# Minibinder design against a Jeongeupia DUF2917 domain-containing protein

Target sequence: MLGELEHRRLVRGEVIRIHVSALTITSGFVWVTDDRGRDLLLTTGDRLPGGEWLVEALLPSRIHWTPRGWRVALRQALNRLRRPAAAGRWVIR

Starting binder: NNDPEPEFGENSPERLRRLLRQIDLVYEYFSEKIAAETDPAARARLRARFARIMGQLRERLREALA

All structures and binding changes here come from computer prediction, not from lab measurement.

## Binder Arg49 and Gln22

The first candidate is R49Q. Arg49, on binder helix 2, lies against target Trp31 and Thr33, hydrogen-bonds to Thr33 and forms a salt bridge with Asp39. The swap likely makes the binder much looser than the parent sequence, here the starting design. No reliable pose emerges, probably because glutamine lacks arginine's charge and reach.

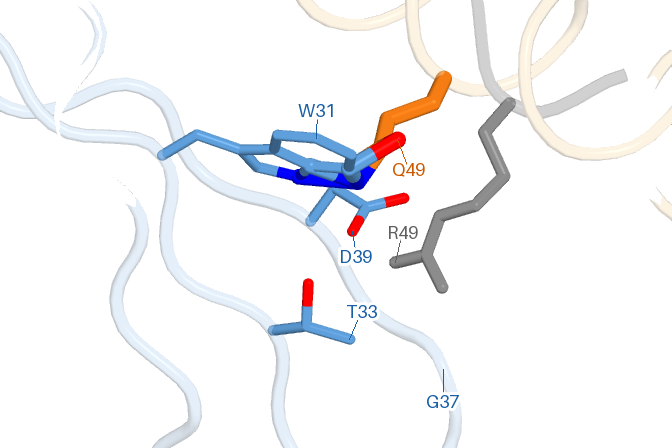
R49Q by target Trp31, Thr33 and Asp39, with the old side chain gray, the new one orange and target residues blue. These views use one predicted model apiece and draw its polar contacts as dashes; a bond that most other predictions lack is treated as absent in the text.

In Q22L/L25I/A42G, Gln22 and Leu25 of helix 1 both rest on target Phe29, Leu25 also meets target Leu59, and Ala42 has no lasting contact. Modeling suggests a large loss of affinity. The binder's placement is uncertain, and no single swap can be blamed.

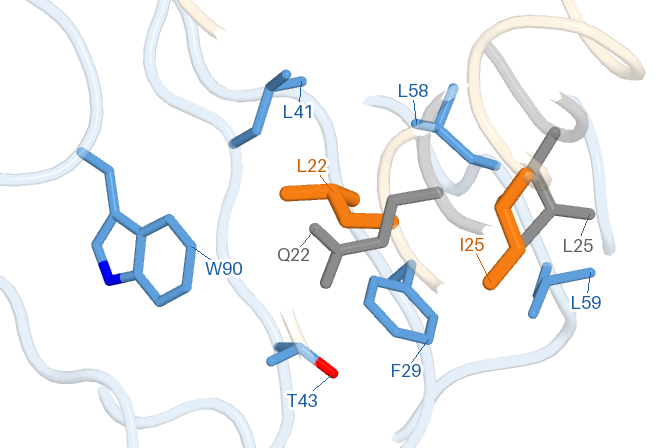
Q22L and L25I near target Phe29, Leu58 and Leu59.

Q22V alone replaces the glutamine on target Phe29. Predicted recognition of the target is far poorer. No dependable pose forms; short, branched valine may fail to reach the ring.

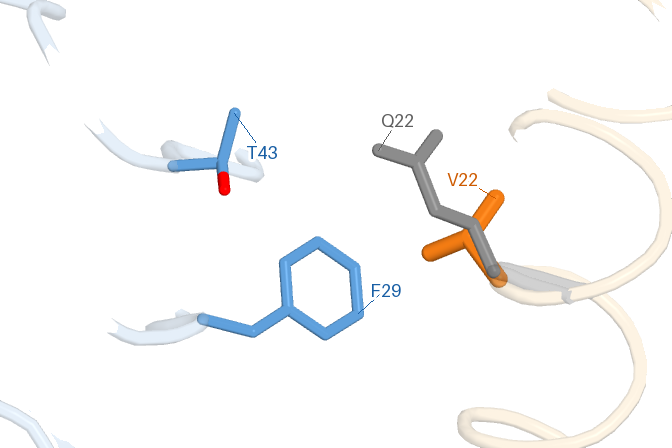
Q22V near target Phe29 and Thr43, overlaid on the parent's pose.

E5S/Q22H/E63R changes the same glutamine and two glutamates without stable target contacts. This likely yields a much looser binder. Its pose is unresolved, and position 22 is the natural suspect, though it is not isolated here.

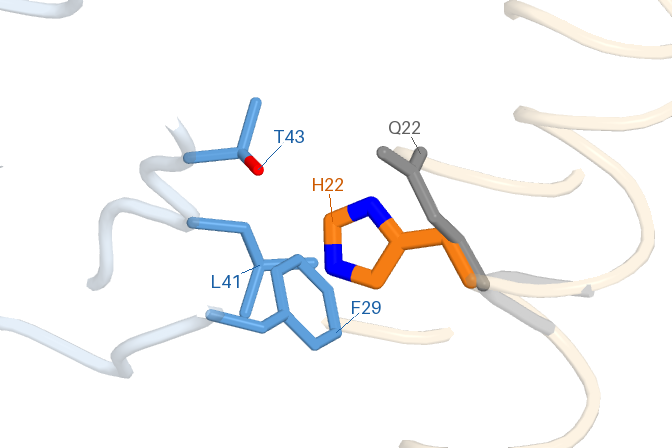
Q22H near target Phe29, Leu41 and Thr43, overlaid on the parent's pose.

## The binder's aromatic pair and salt bridges

Next is Y29K/E32R/R52F. Binder Tyr29 nestles among target Arg12, Gly13, Glu56 and Leu58 and hydrogen-bonds to Glu56, while Glu32 pairs with target Arg12 and Arg52 with target Asp39. Modeled affinity falls sharply. No credible complex appears, plausibly because a ring and two charge pairs go at once.

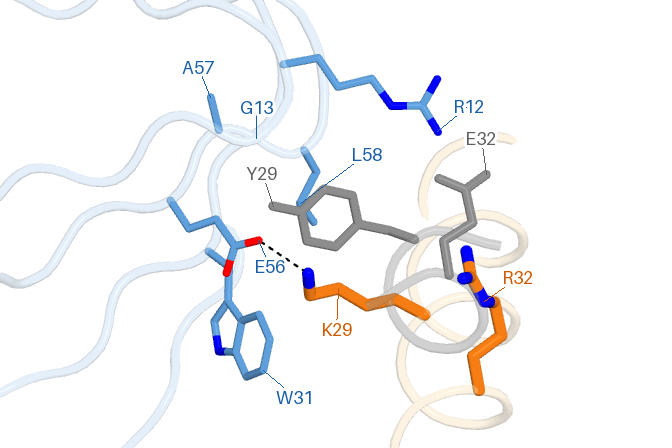
Y29K and E32R near target Arg12, Glu56 and Leu58.

Q22V/Y29K/F30N alters Gln22, Tyr29 and binder Phe30, which leans on target Trp31. Computed recognition is much poorer. The binder finds no settled position, which is unsurprising since Q22V alone has that effect.

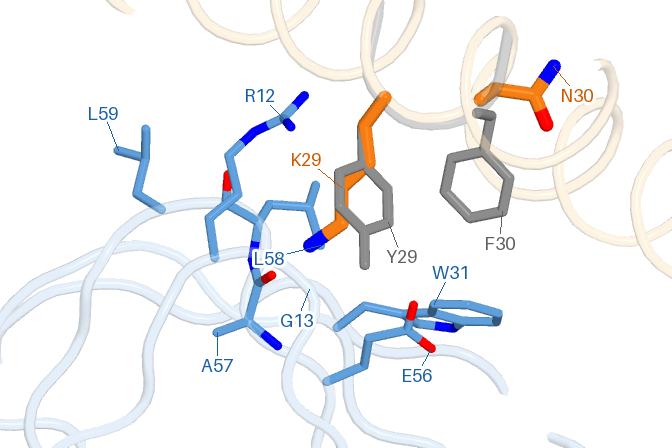
Y29K and F30N near target Arg12, Trp31 and Glu56, overlaid on the parent's pose.

Y29W/F30Y/K33R changes both rings and Lys33, the salt-bridge partner of target Glu56. The binder is likely far looser. Its docking is uncertain even though each swap preserves aromaticity or charge, which hints that exact shape matters.

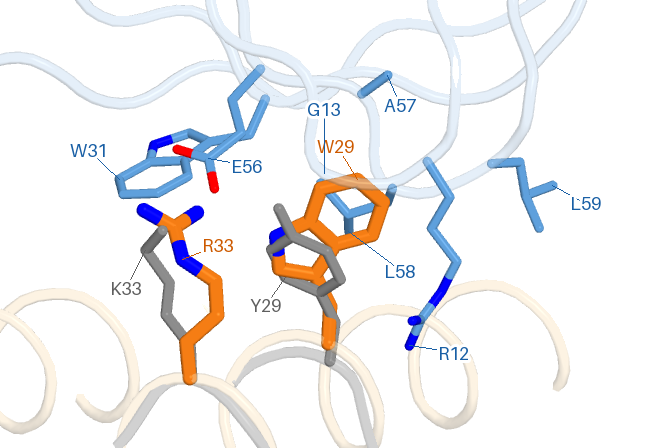
Y29W and K33R near target Arg12, Trp31 and Glu56, overlaid on the parent's pose.

F30W enlarges the ring that meets target Trp31. Modeling suggests the binder loses affinity. No trustworthy pose results, perhaps because the indole is too bulky here.

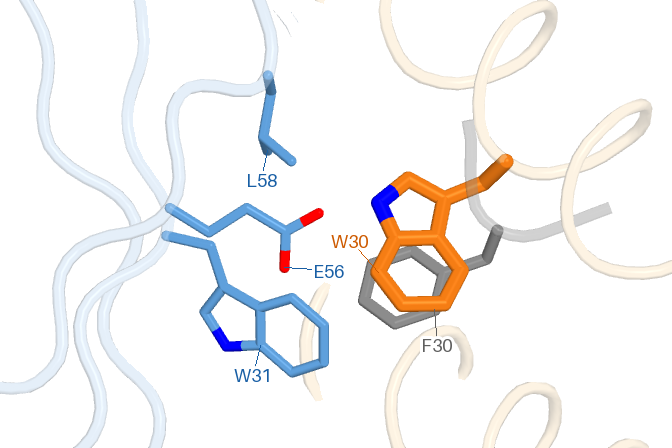
F30W near target Trp31, Glu56 and Leu58.

R52Y replaces the helix 2 arginine whose only partner is target Asp39. Predicted recognition is much weaker. The complex is poorly defined, suggesting that neutral tyrosine cannot stand in for the salt bridge.

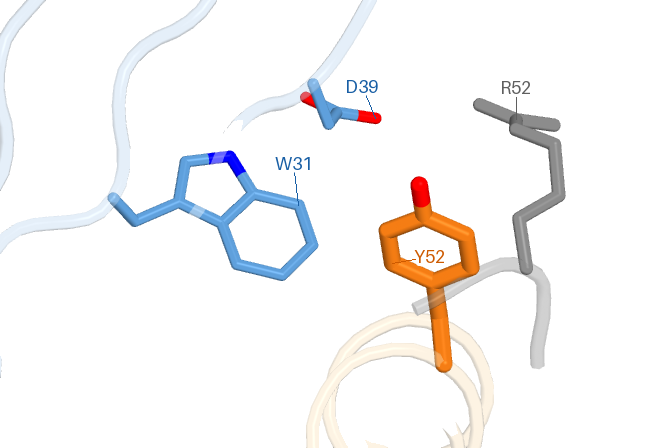
R52Y near target Trp31 and Asp39.

## The nonpolar face of binder helix 1

L25I, now alone, reshapes the side chain against target Phe29 and Leu59. It likely makes the binder much tighter, and this candidate becomes the parent sequence. Ile25 keeps both partners, while binder Arg49 stops packing against target Thr33. Isoleucine's branching may fit the patch better, but the contacts do not explain so large a gain. Its earlier companions, Q22L and A42G, apparently masked the benefit.

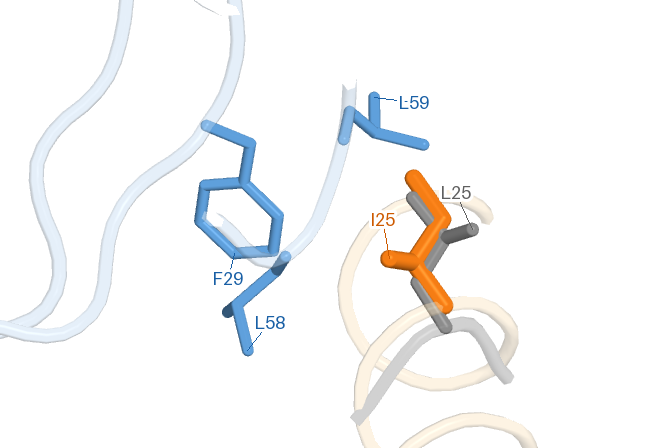
L25I against target Phe29, Leu58 and Leu59.

Y29A/F30W/Q56N changes both binder rings and Gln56, which hydrogen-bonds to the backbone of target Asp39. Modeling suggests a steep drop in affinity. No firm pose remains; losing the tyrosine's contacts probably compounds the earlier cost of F30W.

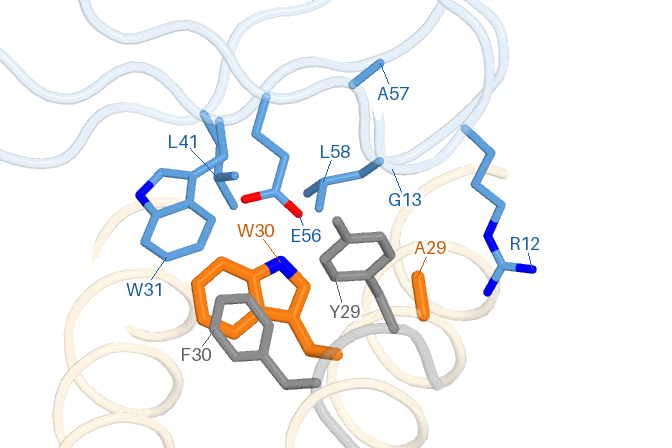
Y29A and F30W near target Arg12, Trp31 and Glu56.

Y29Q/F30L/K33D replaces both rings and Lys33, which in this parent touches target Trp31 as well as Glu56. Computed recognition is poorer. The binder docks differently: Gln29 hydrogen-bonds to target Arg12, Asp33 forms a salt bridge with it, and Leu30 has no regular partner. The reversed charge may help pull the helix away from target Glu56.

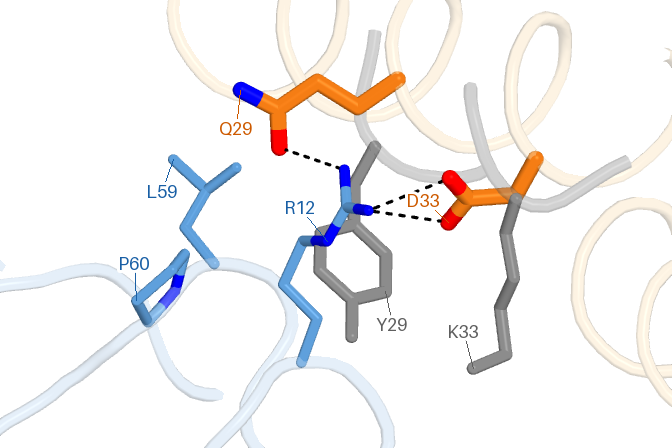
Y29Q and K33D near target Arg12, Leu59 and Pro60, with the old binder overlaid on the new pose.

V26I adds a carbon to a valine that in this parent touches only target Phe29. The binder is likely looser. Ile26 reaches target Leu41 and Leu58 as well, so the contacts offer no clear reason for the loss.

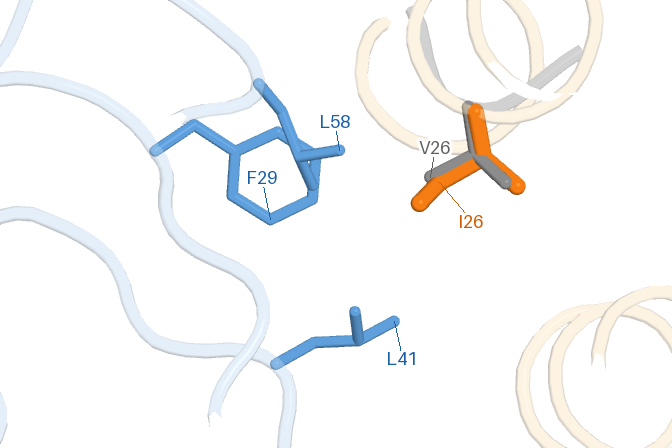
V26I among target Phe29, Leu41 and Leu58.

## Target Leu41 and the binder's N-terminal loop

In L16A/L57Y/E59R, only Leu57 has a steady partner, target Leu41. Modeling suggests the binder gains affinity, and all three swaps enter the parent sequence. Tyr57 stays on Leu41, Ala16 and Arg59 make no lasting contact, and binder Ile53 leaves target Trp31. The larger ring may cover Leu41 better, but its share of the gain is unknown.

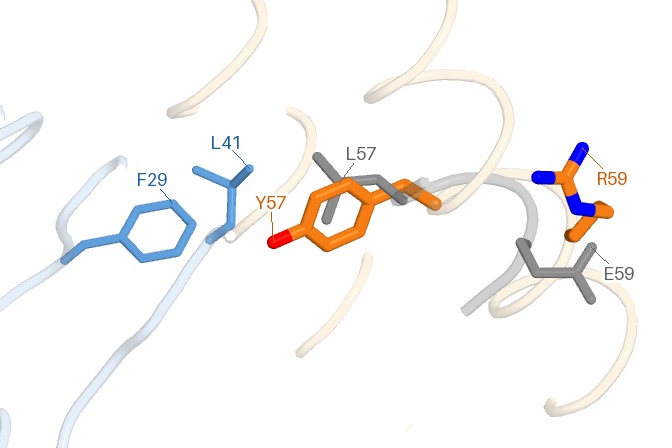
L57Y and E59R near target Phe29 and Leu41.

N1Q/E7R/V26I changes two loop residues without stable contacts, plus Val26, now resting on target Phe29 and Leu41. Predicted recognition is better, and this becomes the parent sequence. Arg7 forms a salt bridge with target Asp46, Ile26 keeps the valine's partners, and Gln1 stays free. The new charge pair is a plausible cause; V26I, unfavorable alone in the previous parent, may simply be carried along.

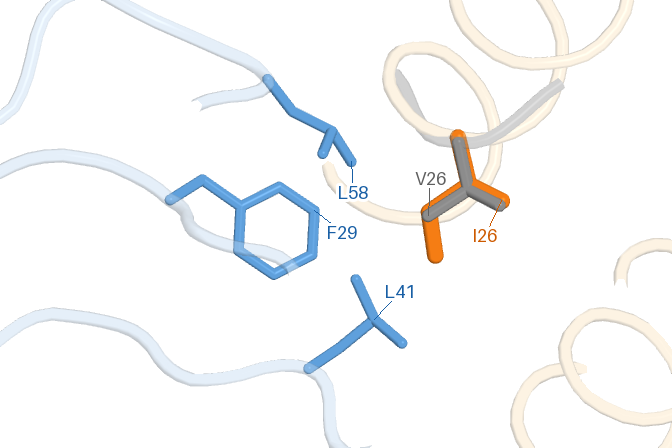
V26I with target Phe29, Leu41 and Leu58.

D3F/R7E/Y29A changes the unengaged Asp3, the arginine paired with target Asp46, and Tyr29 with its hydrogen bond to target Glu56. The binder is likely much looser. Its pose shifts, Phe3 and Glu7 hold no steady contact, and Ala29 only grazes target Leu58. Losing the bridge and the ring together probably accounts for this.

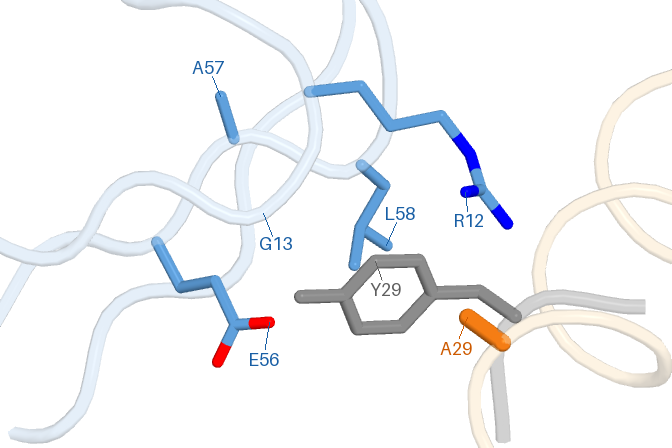
Y29A near target Arg12, Glu56 and Leu58.

## Around target Arg12, Trp31 and Phe29

E5S/Y29K/R49W replaces the free Glu5, Tyr29 beside target Glu56, and Arg49, which links target Trp31, Thr33 and Asp39. Modeled affinity drops heavily. No convincing pose survives, presumably because each helix loses an anchor.

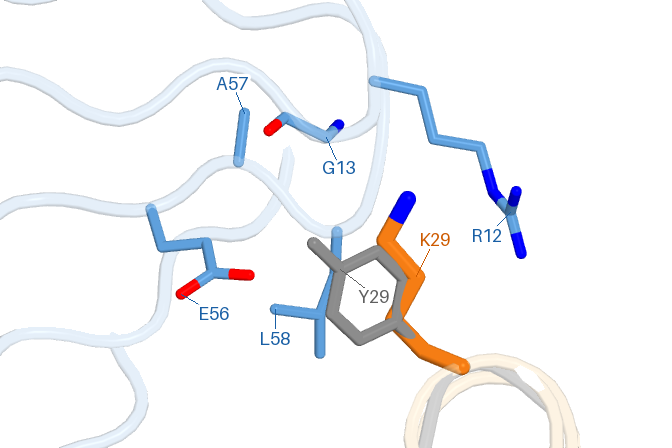
Y29K near target Arg12, Glu56 and Leu58, overlaid on the parent's pose.

In E28I/E32K/R52Y, Glu28 brushes target Arg12, Glu32 forms a salt bridge with it, and Arg52 pairs with target Asp39. Computed recognition is far poorer. Ile28 still only skims Arg12, Lys32 puts a positive charge beside it, and Tyr52 has no stable partner. Repulsion probably adds to the cost of R52Y.

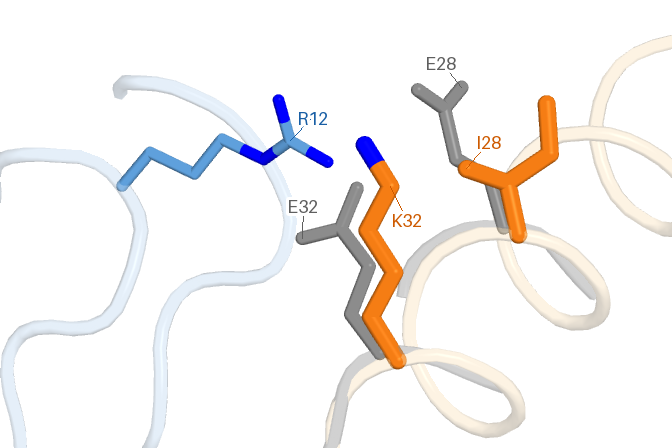
E28I and E32K beside target Arg12.

R7V/Q22F/F30H replaces the binder residues that meet target Asp46, Phe29 and Trp31, respectively. It likely gives a looser binder. In a shifted pose, Phe22 touches target Phe29, Thr43 and Leu59, His30 stays on Trp31, and binder Ile25 loses a contact with target Leu58. The loop rearranges, with Val7 packing and backbone-bonding to target Arg47, Asp3 pairing with target Arg36, and Pro4 meeting target Arg38 and Pro49. These additions apparently do not repay the lost Asp46 bridge and altered packing.

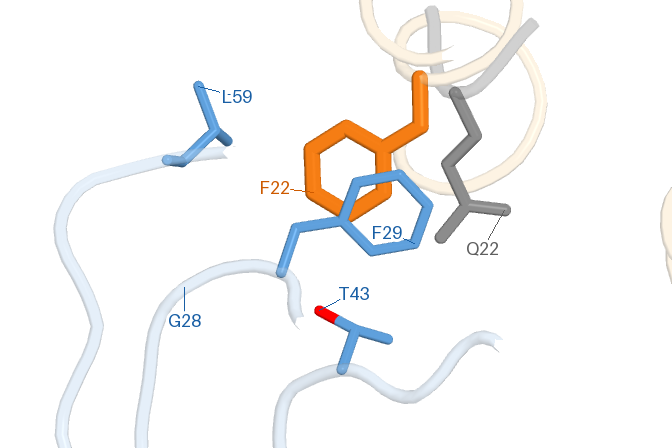
Q22F near target Phe29, Thr43 and Leu59.

## What the target wants from a binder

The best design carries N1Q/E7R/L16A/L25I/V26I/L57Y/E59R. It has a confidently modeled interface and is predicted to bind far better than the start.

Final binder: QNDPEPRFGENSPERARRLLRQIDIIYEYFSEKIAAETDPAARARLRARFARIMGQYRRRLREALA

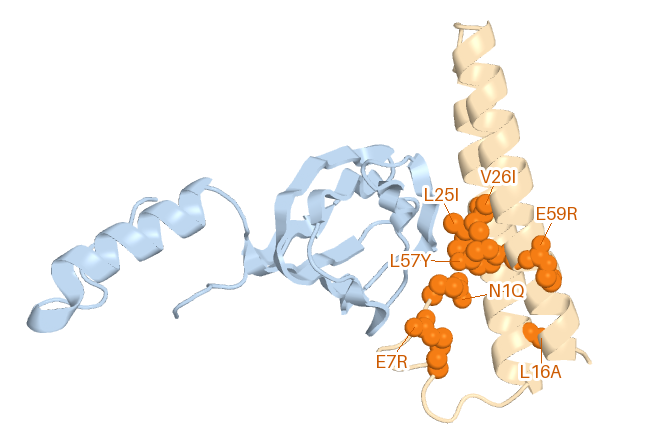
The final complex, with the target pale blue, the binder pale orange and side chains that differ from the start as orange spheres.

The predictions favor nonpolar packing over target Phe29, Leu41, Leu58 and Leu59. Isoleucine at binder position 25 is the one swap shown to help alone. Ile26, Ile53 and Tyr57 complete this surface, though the isoleucine at 26 and tyrosine at 57 improve the design only in combinations. Beside them, glutamine remains the preferred residue at 22. Binder Tyr29 supplies both a ring and a hydrogen bond to target Glu56, and every candidate replacing it fares worse, always with other swaps present. At 30, phenylalanine suits target Trp31 better than tryptophan does.

The predictions also favor complementary charges: binder Arg49 and Arg52 at target Asp39, Lys33 at Glu56, Glu32 at Arg12, and probably Arg7 at Asp46. They argue against neutralizing either of those helix 2 arginines, placing positive charge beside target Arg12, or trading the established pairings for a larger number of new contacts.